Side-chain replacements in a minibinder against a rosid CYTH domain protein

The binder covered a patch of strands and neighboring loops on a CYTH domain-containing protein from rosids, where hydrophobic side chains lay among charged ones. All structures and binding outcomes described here were computed rather than measured.

Target sequence: MEVEVKLRLPDSDSHQKLSIILSSFHTKTLIQENIFFDTTNSKLSSNFAALRLRFYNLDSYCILSLKAKPIMSDGISRVEEQEEPIDPKIGRMCVAEPGQLLGLLESSKIIQRVRREFGVGENEVLVCLGMFRNVRQVFDWKGLKLELDETIYDFGTSYEIECESKEPEKDKKLIEGLLKDNGIEFSYSEANKFAVFRSGKLPR

Starting binder, 84 residues: LRELFAGYPDPERTVAAIYDFVRGLTNREYVVFRRLILQGPEGDGRPFIEAMAELAQLPPEEREAVKRRARRELREAARRAARQ

Structure prediction before any mutation:
């Protein structure tokens, strides 16, 4: 189970301001390319699951993930998550030929779960749902790993500050304090990035 | 990402130029751009990181020419679709 604080920033100016405020705590920046897959009749998404290949930093590494059973409440996200490292070259083959994905990754425990738990049969194939990109800045601030996101969808750009947390209510208040003390408006994220991507429109 | 460019003259500036370049493309432009830059003279996929490092060392005008080519190819594809 992954638990995160997720707060949405209203615009690029707010994102830039927060990036500057946190600059001395910066640890790394990640370029992420997120590509999603499902059956033609949406067996994963209709059961509240998302299958993703994410390429990091210009194909330097690739992660297959399955997220399931998401719950969002008051800026706190709870989701089941499995991740496996995948050779980036194999990952790109899956993107180019989505119908080959299940065969190319047949040894993956995630793919075995997809077949077993979501009933994806031997004769079924996956299709590509599309992609979105994310530029993630990571900061070590007051013992929290803060992730500041610029998410580039086909329909616009969204901004969020995220933090995985064992004490989400406490950490949410700390992050809200940081934003308020610096005059940065925010709202609670009501949809995860995959849900926004599938909706085709930015959150209000 | 910084350590991947430690062999280049100014790794911090190289990283910054790469981020600025990729952030300046729409997703559709990015897909076309990725295809264009990985089609070296040998025809095989060189590592994406190496291709981007070389791009980052070019004069700014040459970097912008790559963006213009990706945009031109997208416009041409849109014109072909409109005729159908």
């Amino acid at each position: 189970m992954e638990v995160e604080v997720k707060l949405r920033l209203p615009d690029s100016d707010s994102h830039q301001k927060l990036s500057i405020i946190l600059s001395s705590f910066h640890t790394k920046t990640l370029i992420q390319e997120n590509i999603f897959f499902d059956t033609t009749n949406s067996k994963l998404s209709s059961n509240f699951a998302a299958l993703r290949l994410r390429f990091y930093n210009l194909d330097s590494y690739c992660i297959l993930s399955l997220k399931a059973k998401p719950i969002m409440s008051d800026g706190i996200s709870r989701v089941e998550e499995q991740e496996e490292p995948i050779d980036p070259k194999i990952g790109r083959m899956c993107v180019a030929e989505p119908g080959q994905l299940l065969g190319l990754l047949e040894s993956s425990k995630i793919i075995q779960r997809v077949r077993r738990e979501f009933g994806v049969g031997e004769n079924e194939v996956l299709v590509c749902l599309g992609m979105f990109r994310n530029v993630r800045q990571v900061f070590d601030w007051k013992g929290l790993k803060l992730e500041l996101d610029e998410t580039i969808y086909d329909f616009g750009t969204s901004y969020e500050i995220e933090c995985e947390s064992k004490e989400p209510e406490k950490d949410k208040k700390l992050i809200e304090g940081l934003l308020k003390d610096n005059g940065i408006e925010f709202s609670y994220s009501e949809a995860n990035k995959f849900a926004v991507f599938r909706s085709g429109k930015l959150p209000r | 990402l910084r350590e991947l460019f430690a062999g280049y003259p100014d790794p911090e500036r190289t990283v910054a130029a790469i981020y600025d370049f990729v952030r300046g493309l729409t997703n559709r432009e990015y897909v076309v751009f990725r295809r264009l830059i990985l089609q070296g003279p040998e025809g095989d996929g060189r590592p994406f990181i190496e291709a981007m490092a070389e791009l980052a060392q070019l004069p700014p005008e040459e970097r912008e020419a790559v963006k213009r080519r990706a945009r031109r190819e997208l416009r041409e594809a849109a014109r072909r679709a409109a005729r159908q």

Each step altered the best design so far, called the parent. Replacements came in pairs, so neither member alone could be assigned an outcome.

With R23M/N27H, predicted binding fell steeply. In the binder's first helix, R23 had formed a salt bridge with target E150. In the second, N27 had hydrogen-bonded to target R133, D154 and the backbone of I152. Methionine lacks the charge, and histidine probably fitted the polar contacts poorly. No reliable pose emerged.

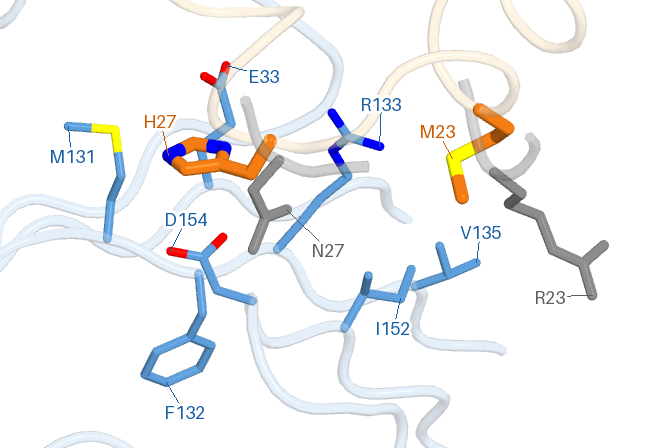
R23M/N27H near target M131, R133, I152 and D154, with old side chains gray, new ones orange and target residues blue. The close-ups each come from a single predicted structure, whose polar contacts are dashed; some don't hold up in repeat predictions, and the text doesn't count them.

L38Q/A53I, according to the model, probably enhanced recognition, and became the parent. Neither position, in the second and third helices respectively, touched the target steadily before or after. The binder shifted, bringing its V15 against target N57 and L58, but the contacts did not explain how the replacements helped.

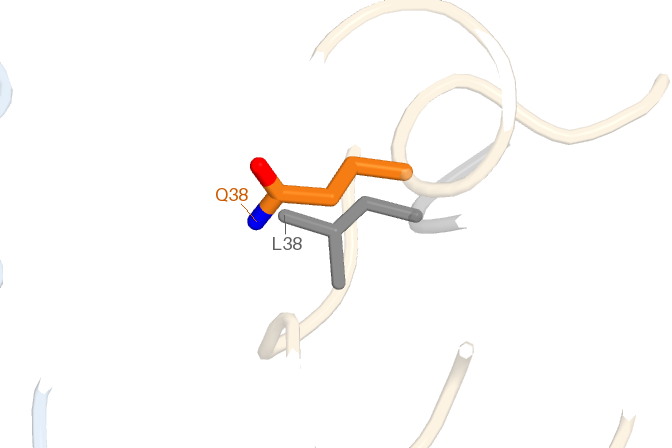
L38Q, with no target residue near enough to draw.

V22N/Y30F ranked about level with the parent in predicted binding and was not kept. In the first helix, N22 retained its backbone hydrogen bond to target R133 and added another. In the second, F30 lost tyrosine's hydrogen bond to target E33 and its packing on M131, but still lay against E33 and R133. Gains and losses may have cancelled.

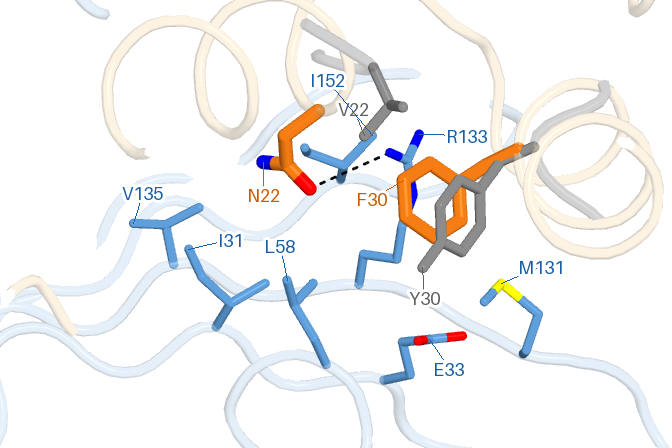
V22N/Y30F near target E33, M131 and R133.

For E12R/R23G, both in the first helix, the computed verdict was a large loss. Position 12 exchanged packing on target K28 for a hydrogen bond to H26. Glycine at 23 gave up the bridge to target E150 and only grazed the surface. Its flexibility may also have loosened the helix.

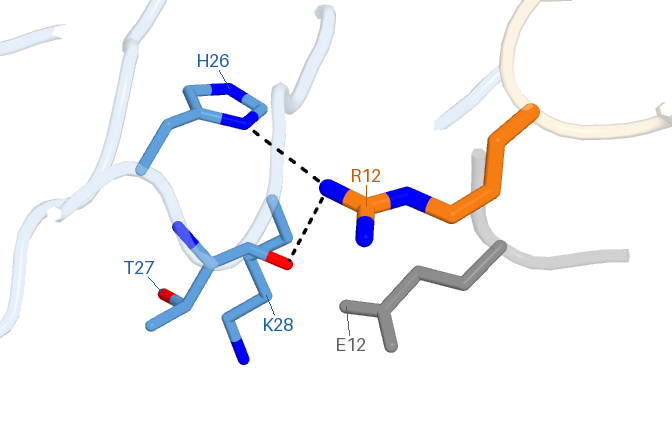
E12R near target H26, T27 and K28, with the old binder overlaid on the new pose.

With I18Y/V22H, predicted binding rose, and the variant became the parent. In the first helix, Y18 reached target I31 as well as L58, which isoleucine had already touched. H22 kept the backbone bond to target R133, added a second hydrogen bond, and packed against R133, V135 and I152. The rings apparently covered more hydrophobic surface. As the pose shifted, binder F5 also met target L58.

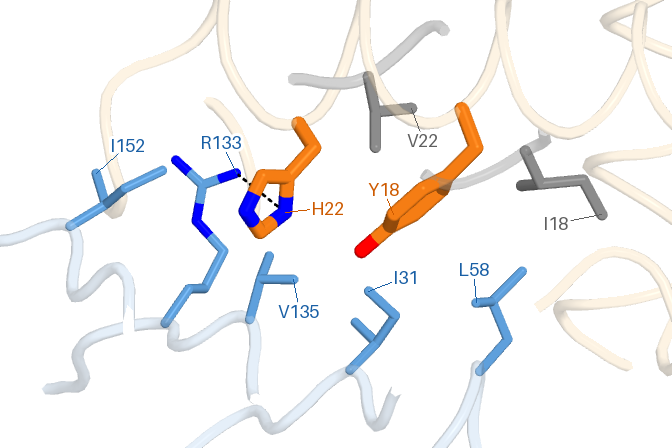
I18Y/V22H near target I31, L58, R133, V135 and I152.

R23K/N27L was predicted to impair recognition severely, and the model could not place it with confidence. Lysine preserved the charge that had paired with target E150, though with shorter reach. Leucine resembles asparagine in size, but its side chain cannot hydrogen-bond to target R133 or the I152 backbone, a plausible cause of the loss.

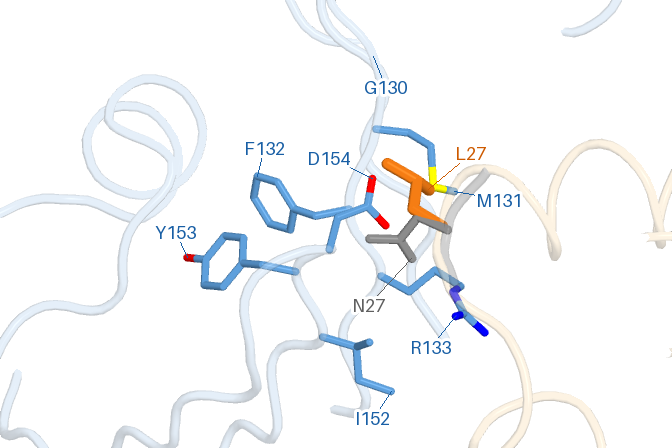
N27L overlaid on the parent's pose, near target R133, I152 and D154.

Y18E/N27F ranked far below the parent in predicted binding, with no dependable pose. Glutamate put a charge where tyrosine had covered the hydrophobic target residues I31 and L58, while phenylalanine put a bulky nonpolar ring in place of a hydrogen-bonding amide. Either mismatch might have sufficed.

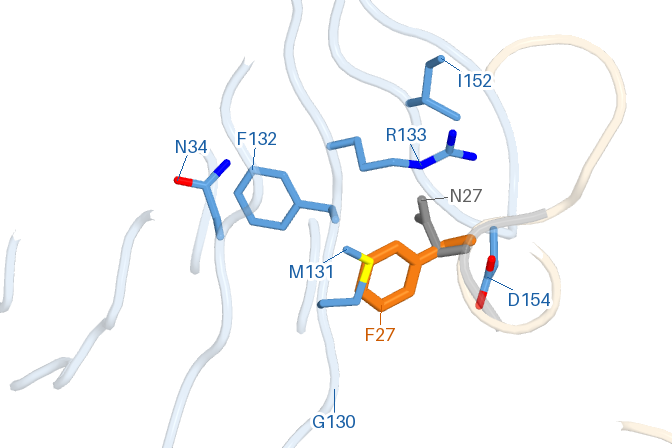
N27F overlaid on the parent's pose, near target M131, R133 and I152.

For R34A/I49L, the prediction was a heavy loss. From the second helix, R34 had formed salt bridges with target E33 and D59, despite the like charge of target R92 nearby. Alanine made no lasting contact. In the third helix, L49 packed on target L58 as isoleucine had, so the missing bridges seemed the likelier cause.

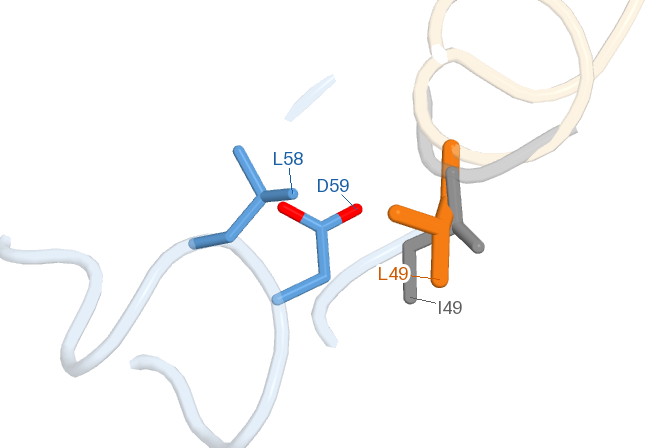
I49L near target L58 and D59, with the old binder overlaid on the new pose.

With F5V/F48P, expected binding dropped sharply. In the binder's N-terminal loop, the shorter V5 lost phenylalanine's contact with target L58. In the third helix, P48 still touched L58 and also reached D59, but proline offers less surface and can distort a helix. Thinner cover of L58 may have been costly.

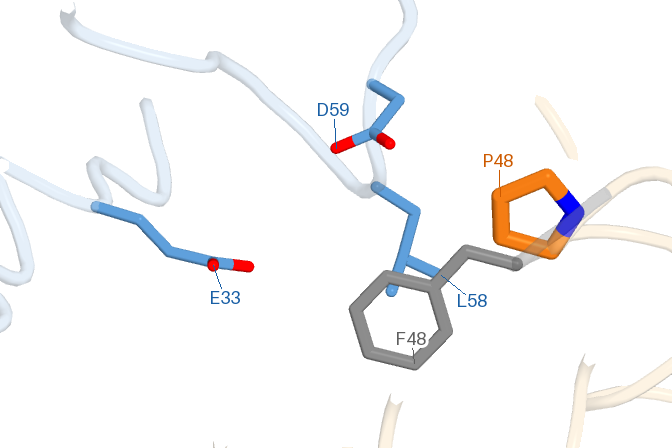
F48P near target E33, L58 and D59.

N27D/F48S probably impaired recognition greatly, according to the model, which found no convincing pose. Aspartate keeps asparagine's shape, but its side chain cannot donate a hydrogen bond to the target's I152 backbone and would bring negative charge close to D154. Serine removed a ring that had rested on target L58.

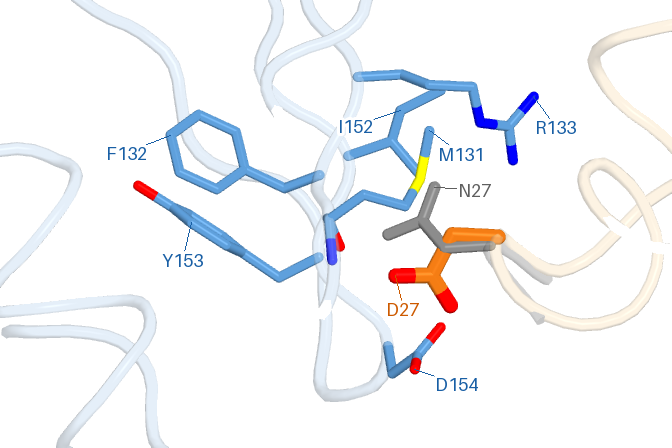
N27D overlaid on the parent's pose, near target R133, I152 and D154.

N27H/F48L fell well below the parent in the predictions, again without a trustworthy pose. Leucine conserved the hydrophobic character facing target L58. Histidine at 27 had now accompanied large losses with two different partners, suggesting that its ring could not reproduce the amide's bonds to target R133 and I152.

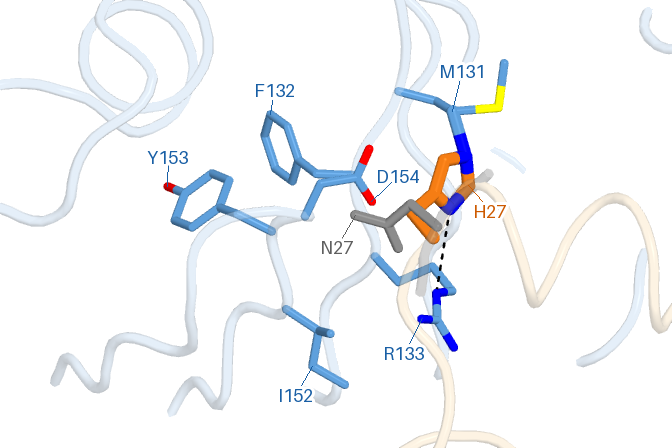
N27H near target M131, R133, I152 and D154.

For N27L/R34N, the modelled verdict was a severe loss, and the pose was uncertain. Leucine again removed the amide at 27, while the short, neutral N34 could not form arginine's salt bridges with target E33 and D59. The second helix had presumably lost two polar anchors at once.

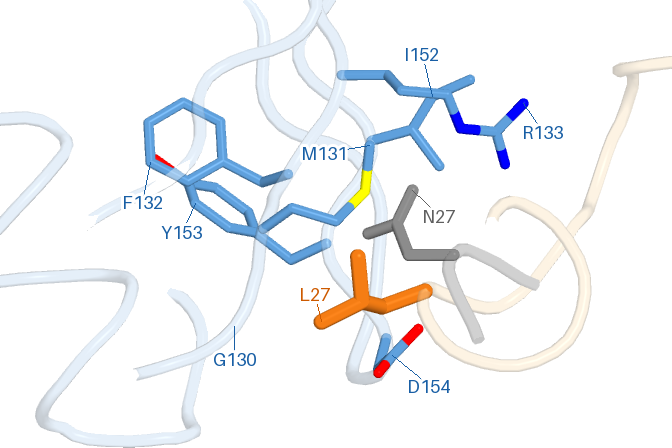
N27L overlaid on the parent's pose, near target M131, R133 and I152.

With Y19E/N27G, predicted binding went far down. In the first helix, position 19 traded packing on target I31 and V135 for a salt bridge with R133. G27 kept only its backbone bond to target D154, and in the shifted pose binder H22 lost its backbone bond to R133. The new charge pair apparently could not compensate.

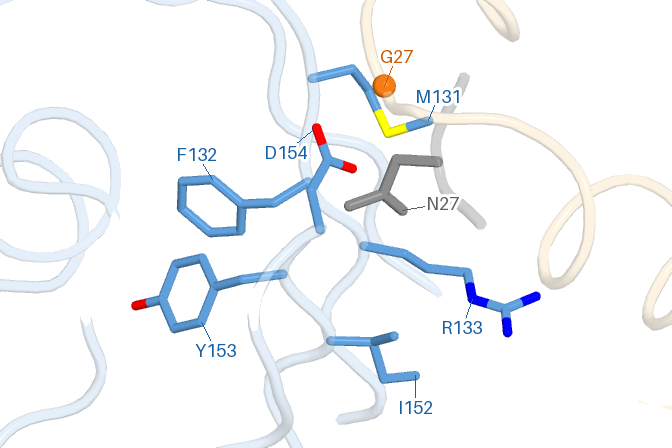
N27G near target M131, R133, I152 and D154.

Y30I/R34H was expected to weaken recognition markedly and yielded no credible pose. Isoleucine removed a ring that had packed on target E33 and R133, along with a hydrogen bond to E33. Histidine, shorter than arginine and mostly uncharged, was probably unable to bridge target E33 and D59.

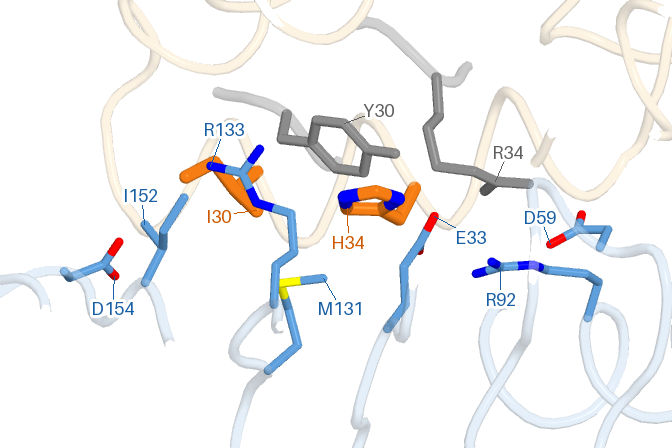
Y30I/R34H overlaid on the parent's pose, near target E33, D59, R92 and R133.

Y19F/Y30F ranked above the parent in predicted binding and replaced it. Each replacement removed only a hydroxyl. F19 still packed on target I31 and V135, whose nonpolar surface may favor phenylalanine. F30 stayed against target R133 but lost contact with E33. As in the earlier V22N/Y30F step, that hydrogen bond appeared dispensable, though no new contact explained the gain.

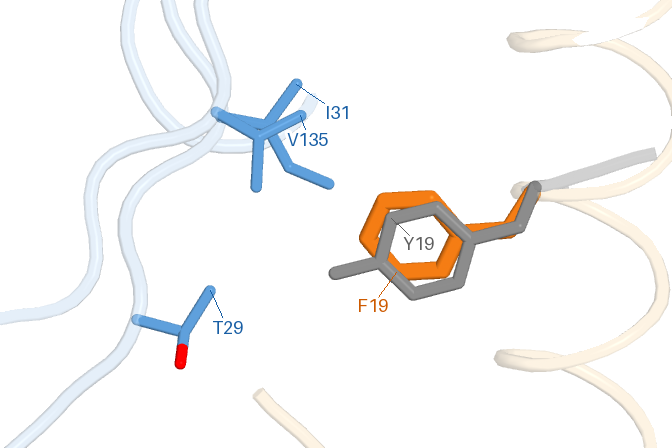
Y19F near target T29, I31 and V135.

For V15R/Q57D, the computed result was a large loss. Neither binder position, in the first and third helices respectively, had steady target contact before or after. The pose nevertheless shifted, and the binder's L1, L4 and F5 lost contacts with target I31, N57 and L58, respectively. How the new charges brought this about was unclear.

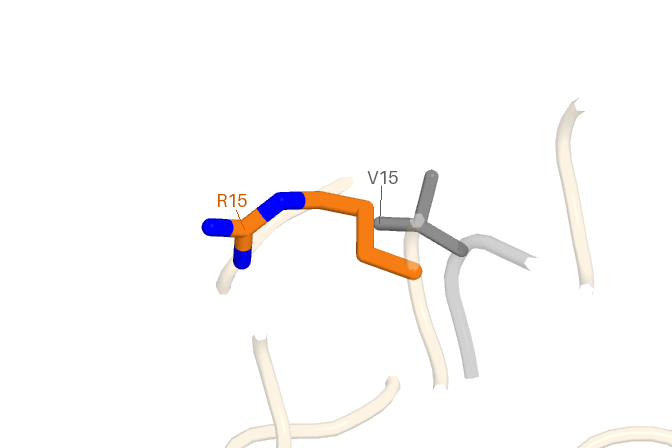
V15R, with no target residue close enough to show.

The best design therefore carried I18Y/Y19F/V22H/Y30F/L38Q/A53I. Its predicted binding was far better than the starting binder's, and its interface was modelled with confidence.

Final binder: LRELFAGYPDPERTVAAYFDFHRGLTNREFVVFRRLIQQGPEGDGRPFIEAMIELAQLPPEEREAVKRRARRELREAARRAARQ

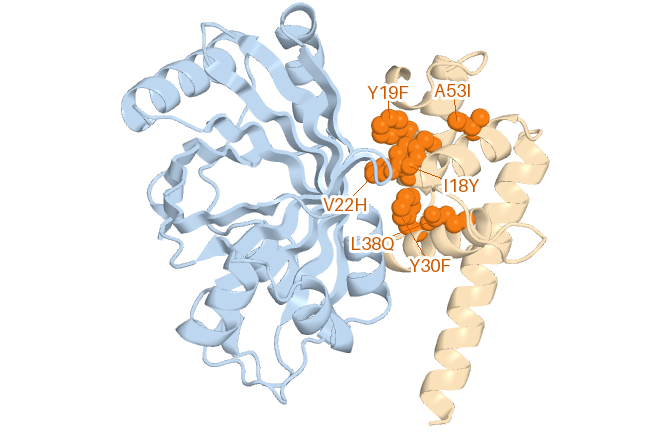
The final complex, with the target pale blue, the binder pale orange and side chains that differ from the start as orange spheres.

On this target, the predictions favored a polar center flanked by hydrophobic packing. At the center, binder N27 supplied a small, neutral amide for target R133 and the I152 backbone. H22 both packed and hydrogen-bonded against R133, which also engaged the binder's backbone at 22 and 25 and the ring of F30. Binder R34 provided a long, positive side chain for target E33 and D59. On the flank, aromatic residues at binder positions 18 and 19 covered target I31, L58 and V135, while binder L4, F5, F48, I49 and M52 gathered around L58.

The predictions argued against replacing N27 or R34, placing acids at 18 or 19, and shrinking the rings around target L58, although all this evidence came from paired replacements. Variants lacking binder R23 also fared poorly, but its bridge to target E150 was absent from the final interface, leaving its role less certain. Positions away from the interface called for care too, since changes there accompanied both a predicted gain and a large predicted loss.